Scientist: The target is a glyoxalase/bleomycin resistance/dioxygenase family protein from Pseudomonadota.

Target sequence: MKRFHVHVGVENLEQSIRFYSGLFGAEPTVRKTDYAKWLVEDPRLNFAISARGGRIGVNHLGLQADSANELAAVRERFAAADAAAVSDEPGARCCYVKSDKHWVTDPQGVAWEGYHTLGEVRHFDGDAPSAAPAACSTPGGAR

Starting binder: QDVTELTPRQIAERFLRLVREEFKRNPARNTERARENYAEILGALFGAFFPFPDDAELLERYRRRIFSIQ

Predicted complex (target, then binder):
């Protein structure tokens, strides 16, 4: 069963954790020095924030899949919406996890992510040098 | 109170109150861009919590209230 995902870039992590903990009535499920996440079960929501010097505001929306089969179904829906714009990131490392990801950009420029988490990693962008600034950013918009 | 027990209006009121408190605590952050960002975040939350069409009018009323915070 899929979970809705929202990722917001913030300026001050501690301040934002107070804000969203107040909103959700709960402490973050995951808390790091530059990242926090609330997993809400009803509705199923993955709300994440990061403070890494990037754009402030809604960074992207998405669907978290519980299996490779669910993720494949999400990719099929993205392709039905705009096949030429679908972007794939197998084994992506971001937000302290390794995942398989697919992206599509909607007509308003909002990035939509479909992903399935494969495991955890020690650092925000994994253990190997990544050239990608802001690691969790979309691959550059619609194509 | 756990967010899962709140109505759309109650969630939106809580969000708006928290935004106002943040701007009161740090007035320099009450910019047009910050209000736009909070309005977008509320929209994303409404999509997650409130899938019903009637909530679109409610969302718009609260978006307007965010844009007008002094």
């Amino acid at each position: 069963m899929k979970r809705f995902h929202v990722h917001v870039g913030v300026e001050n992590l501690e301040q934002s954790i107070r804000f969203y903990s107040g909103l959700f009535g709960a402490e973050p499920t995951v808390r790091k020095t530059d990242y926090a996440k609330w997993l809400v079960e009803d509705p199923r929501l993955n709300f994440a924030i990061s403070a890494r010097g990037g754009r402030i505001g809604v960074n992207h929306l998405g669907l978290q899949a519980d299996s490779a089969n669910e993720l494949a179904a999400v990719r099929e829906r993205f392709a039905a919406a705009d096949a030429a714009a679908v972007s794939d990131e197998p084994g992506a490392r971001c937000c302290y996890v390794k995942s398989d990801k697919h992206w599509v950009t909607d007509p308003q420029g909002v990035a939509w992510e479909g992903y399935h988490t494969l495991g955890e990693v020690r650092h925000f962008d994994g253990d190997a040098p990544s050239a990608a600034p802001a690691a969790c950013s979309t691959p550059g918009g619609a194509r | 109170q756990d967010v899962t027990e709140l109505t759309p209006r109650q969630i939106a009121e809580r969000f708006l109150r928290l935004v106002r408190e943040e701007f009161k605590r740090n007035p320099a952050r009450n910019t047009e861009r910050a209000r736009e960002n909070y309005a977008e975040i509320l929209g994303a939350l409404f999509g997650a919590f409130f899938p019903f069409p009637d909530d679109a009018e409610l969302l718009e009323r609260y978006r307007r209230r965010i844009f007008s915070i002094q």

All structures and outcomes here are computed, with nothing measured in a lab.

Binder loop residue D2 has no steady target contact. What does D2->P do to predicted binding?

Colleague: Positive, so this variant becomes the current lead. P2 only grazes target F24 and G25, so proline may help by stiffening the loop.

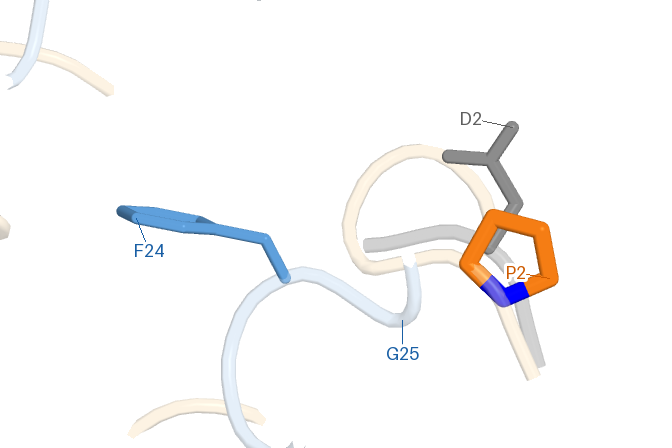
D2->P beside target F24 and G25, with the old side chain gray, the new one orange and target residues blue. Throughout, dashed lines are the polar contacts of just the one model drawn; some don't hold up in repeat predictions, and the text doesn't count them.

Scientist: L18, in the binder's first helix, rests on target F19 and L23. How does L18->H compare with the current lead?

Colleague: It is predicted to bind far more weakly. No reliable pose emerges, probably because polar histidine suits this hydrophobic patch poorly.

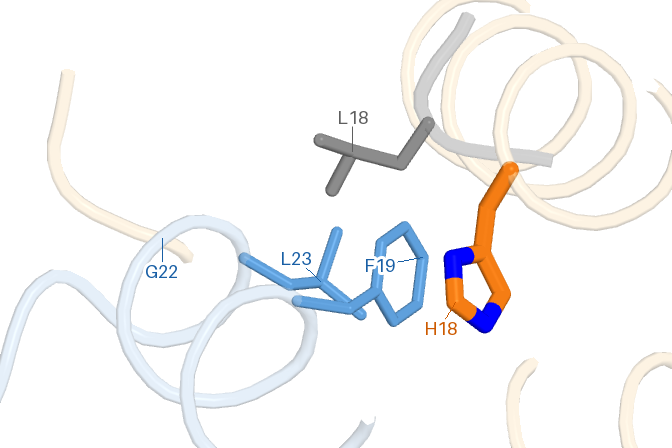
L18->H with target F19, G22 and L23.

Scientist: Binder F15 lies against the same two target residues. If I introduce F15->D, what happens?

Colleague: Predicted binding falls sharply, and the binder's placement becomes uncertain. Burying a charge where an aromatic ring sat is likely costly.

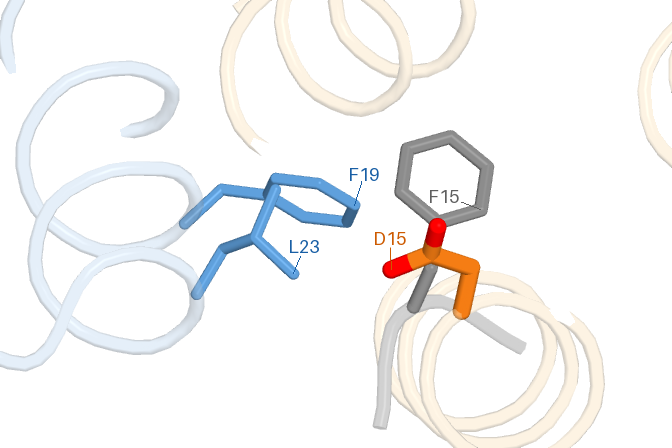
F15->D laid onto the earlier pose, with target F19 and L23.

Scientist: N37, in the binder's second helix, hydrogen-bonds to the backbone of target I56 and touches G57. What's the effect of N37->L?

Colleague: Negative, by prediction. Leucine contacts I56, but its side chain cannot hydrogen-bond. That loss may outweigh a new salt bridge between binder E22 and target R18.

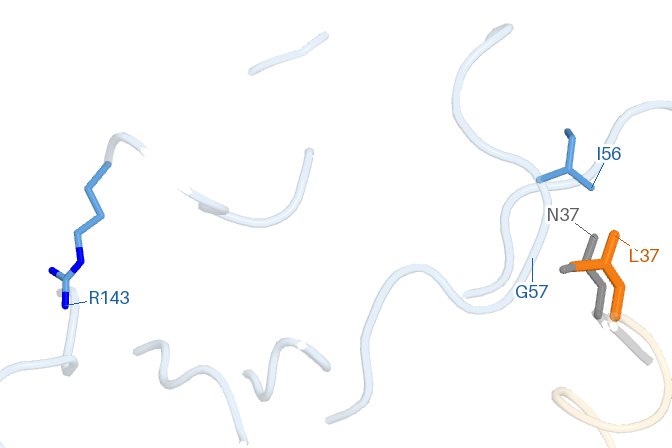
N37->L with target I56, G57 and R143.

Scientist: Back at binder L18, on target F19 and L23, how does the L18->A variant bind?

Colleague: Far more weakly than the current lead in the prediction, with no dependable pose. Alanine is nonpolar but short, so together with histidine it suggests this position needs both reach and hydrophobicity.

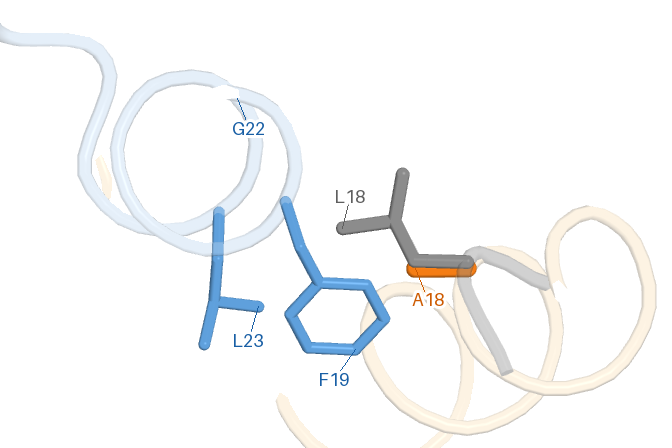
L18->A with target F19, G22 and L23.

Scientist: Binder P2 brushes target F24 and G25. What happens with P2->F?

Colleague: Modelled binding decreases. F2 finds no steady partner, and binder V3 loses its backbone hydrogen bond to target F24. That fits the idea that proline holds the loop in position.

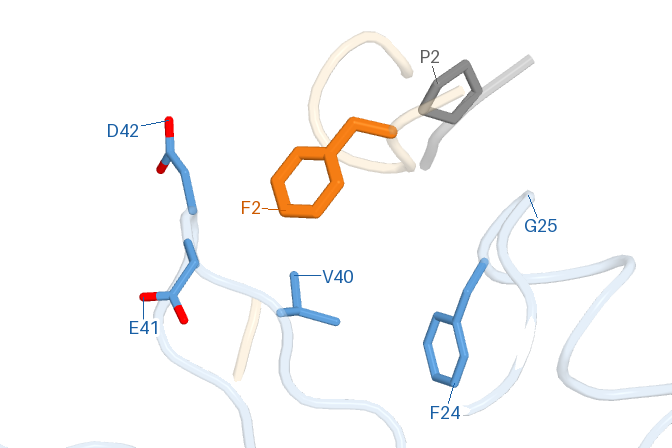
P2->F with target F24, G25, V40, E41 and D42.

Scientist: R14, in the binder's first helix, hydrogen-bonds to the backbone of target G22 and L23 and leans on L23. Your verdict on R14->V?

Colleague: Strongly negative, as computed, and the pose is uncertain. Valine's side chain cannot donate hydrogen bonds, so an anchor is probably gone.

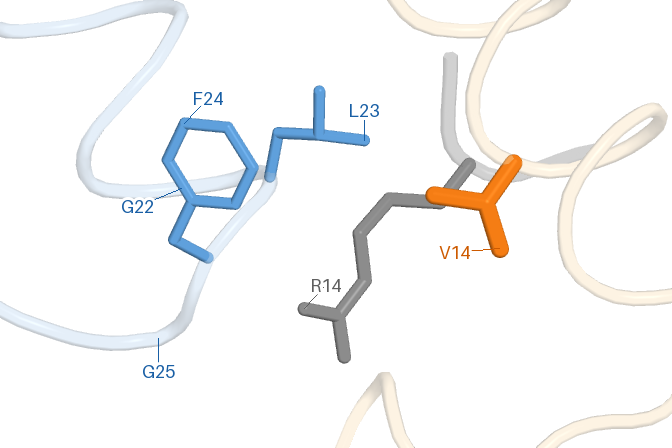
R14->V with target G22, L23, F24 and G25.

Scientist: A44, in the binder's second helix, touches target V6. How does A44->I compare?

Colleague: It is predicted to bind more tightly and becomes the current lead, keeping P2. I44 reaches target F4, V6, V58 and L61, apparently filling hydrophobic space that alanine leaves empty. Binder E40 also gains contact with V58.

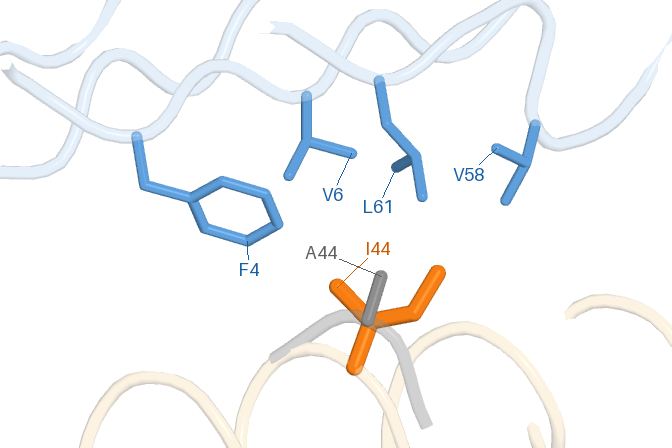
A44->I with target F4, V6, V58 and L61.

Scientist: Binder R14 still holds the backbone of target G22 and L23. Suppose I introduce R14->F?

Colleague: Expected binding drops steeply, with no trustworthy pose. A large ring fails as valine does, suggesting that bulk cannot replace arginine's hydrogen bonds.

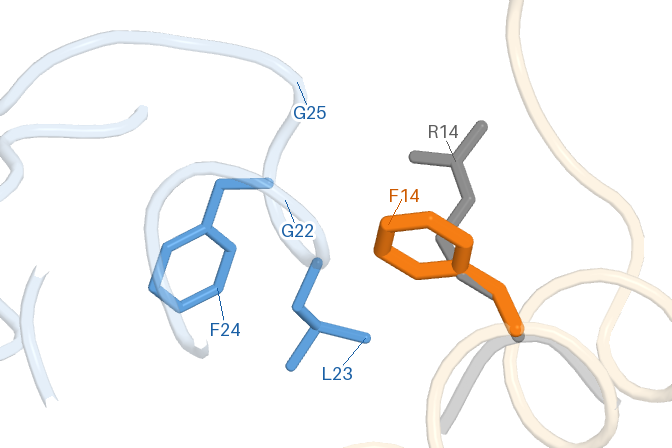
R14->F laid onto the earlier pose, with target G22, L23, F24 and G25.

Scientist: I41, in the binder's second helix, sits against target strand residues V8 and F47. I41->V?

Colleague: Negative, by prediction. V41 keeps both partners and adds target Y20, so the contacts don't explain the decline.

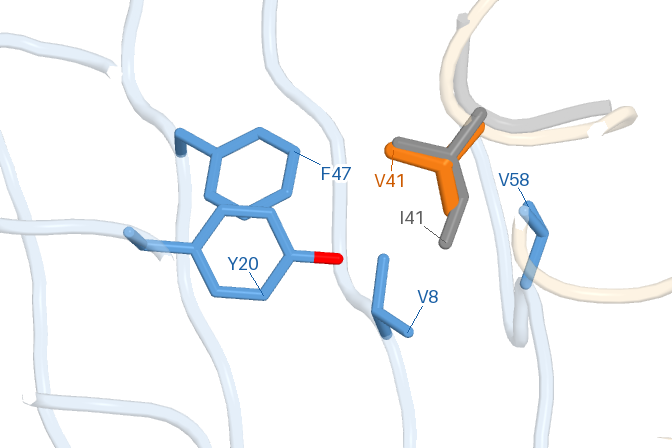
I41->V with target V8, Y20, F47 and V58.

Scientist: At that same spot on target V8 and F47, how does the I41->Y variant bind?

Colleague: Much more weakly than the current lead, as modelled. It has no convincing placement, perhaps because the site cannot accommodate a ring with a polar hydroxyl.

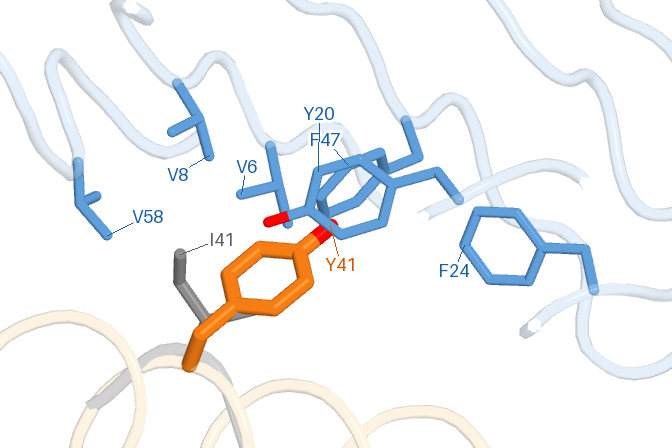
I41->Y laid onto the earlier pose, with target V6, V8, Y20, F24, F47 and V58.

Scientist: Binder loop residue R29 skims target E11, N12 and Q15. What happens with R29->K?

Colleague: Predicted binding stays about level, and the current lead keeps arginine. K29 forms a salt bridge with E11. The swap preserves the charge, and a salt bridge may gain little where water competes.

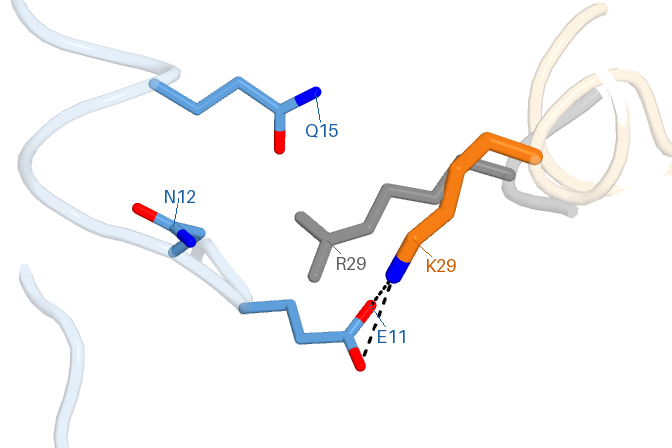
R29->K with target E11, N12 and Q15.

Scientist: Returning to binder I41, on target V8 and F47, what's the effect of I41->L?

Colleague: Negative, as computed. L41 keeps F47 and meets target Y20 but loses V8. Leucine matches isoleucine in size, so where the side chain branches seems to matter.

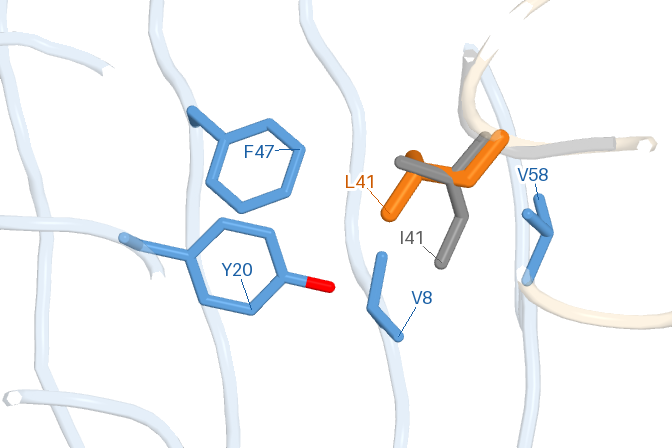
I41->L with target V8, Y20, F47 and V58.

Scientist: In the current lead, binder N37 only lightly contacts target I56 and G57. How does N37->W compare?

Colleague: It is expected to bind far more weakly. W37 lies against target V8 and G57, while binder I41 loses target F47. The large ring may crowd the helix out of its fit.

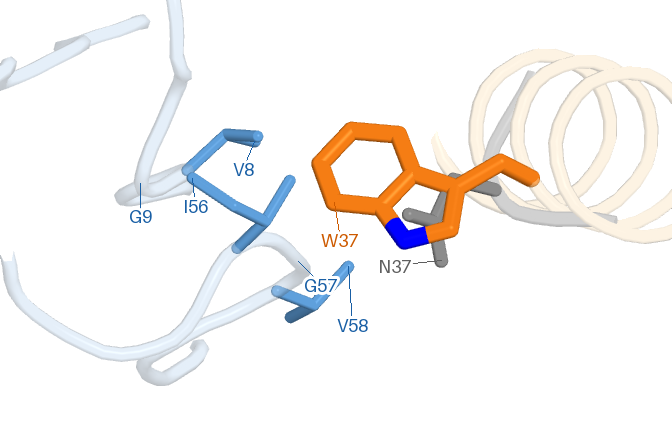
N37->W with target V8, G9, I56, G57 and V58.

Scientist: A48, in the binder's second helix, rests on target F4. If I introduce A48->Y, what happens?

Colleague: Modelled binding decreases. Y48 just grazes target W112. Despite some new contacts elsewhere, binder I41, I44 and L45 lose target F47, F4 and F24 respectively, suggesting that tyrosine shifts the helix.

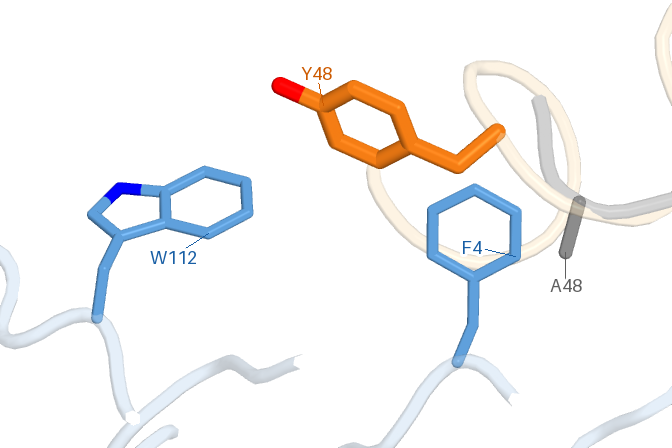
A48->Y with target F4 and W112.

Scientist: With binder I41 still against target V8 and F47, what's the verdict on I41->W?

Colleague: Strongly negative in the prediction, without a reliable pose. As with tyrosine, the ring is probably too big for the space.

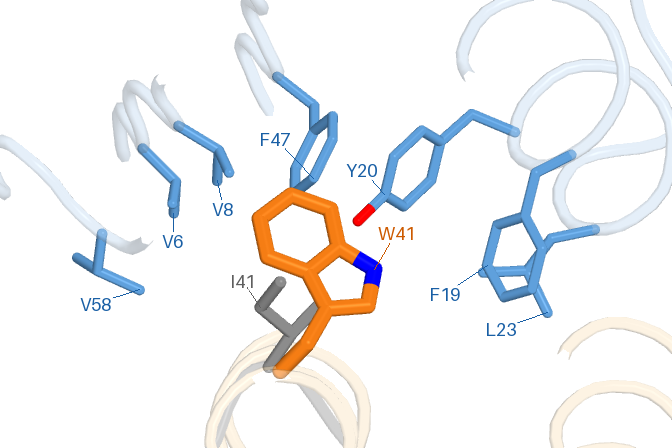
I41->W laid onto the earlier pose, with target V6, V8, F19, Y20, L23, F47 and V58.

Scientist: Y38, in the binder's second helix, hydrogen-bonds to target Q15 and lies against F19. How does the Y38->Q variant bind?

Colleague: Far more weakly than the current lead, by prediction, and its placement is uncertain. Glutamine can hydrogen-bond, but likely cannot match the ring's reach or its cover of F19.

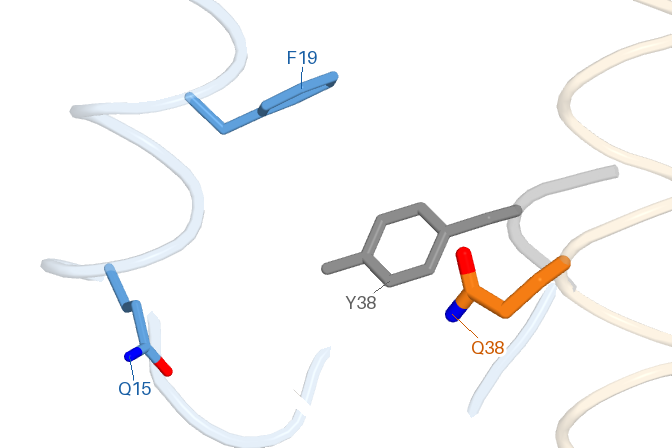
Y38->Q with target Q15 and F19.

Scientist: I11, in the binder's first helix, scarcely reaches target L23. What happens with I11->F?

Colleague: Predicted binding increases, making this the current lead. F11 settles against L23, plausibly covering it better. Binder N37 regains its hydrogen bond to target I56, and binder F49 meets target V40. Binder I41 loses target F47 here too, so that loss alone does not decide an outcome.

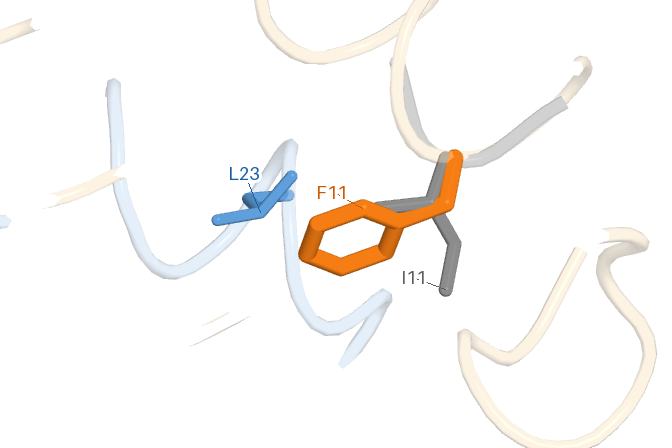
I11->F with target L23.

Scientist: Which variant ranks best overall?

Colleague: The one carrying D2->P, A44->I and I11->F. It has a confidently modelled interface and is predicted to bind far better than the start.

Its sequence: QPVTELTPRQFAERFLRLVREEFKRNPARNTERARENYAEILGILFGAFFPFPDDAELLERYRRRIFSIQ

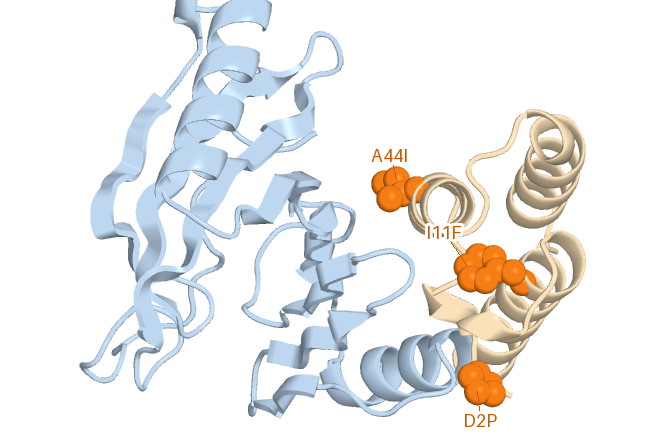
The whole final complex, with the target pale blue, the binder pale orange and side chains that differ from the start as orange spheres.

Scientist: So what does this target want from a binder?

Colleague: The predictions favor close hydrophobic cover of two neighboring surfaces. On the target's helix, F19 and L23 suit large nonpolar or aromatic side chains: binder F11, F15, L18 and Y38. Beside them, binder R14 supplies hydrogen bonds to the target's backbone.

Over the target's strands, the fit appears to depend on shape. Isoleucine is favored at binder positions 41 and 44, and a small alanine at 48. At the edges, the predictions prefer polar asparagine at 37 and proline at 2, while 29 accepts arginine or lysine.

They disfavor acidic, polar or undersized replacements over target F19 and L23, nonpolar replacements for binder R14, and bulky rings at binder positions 37, 41 and 48. Added bulk seems to pay only where there is room beside a hydrophobic target surface.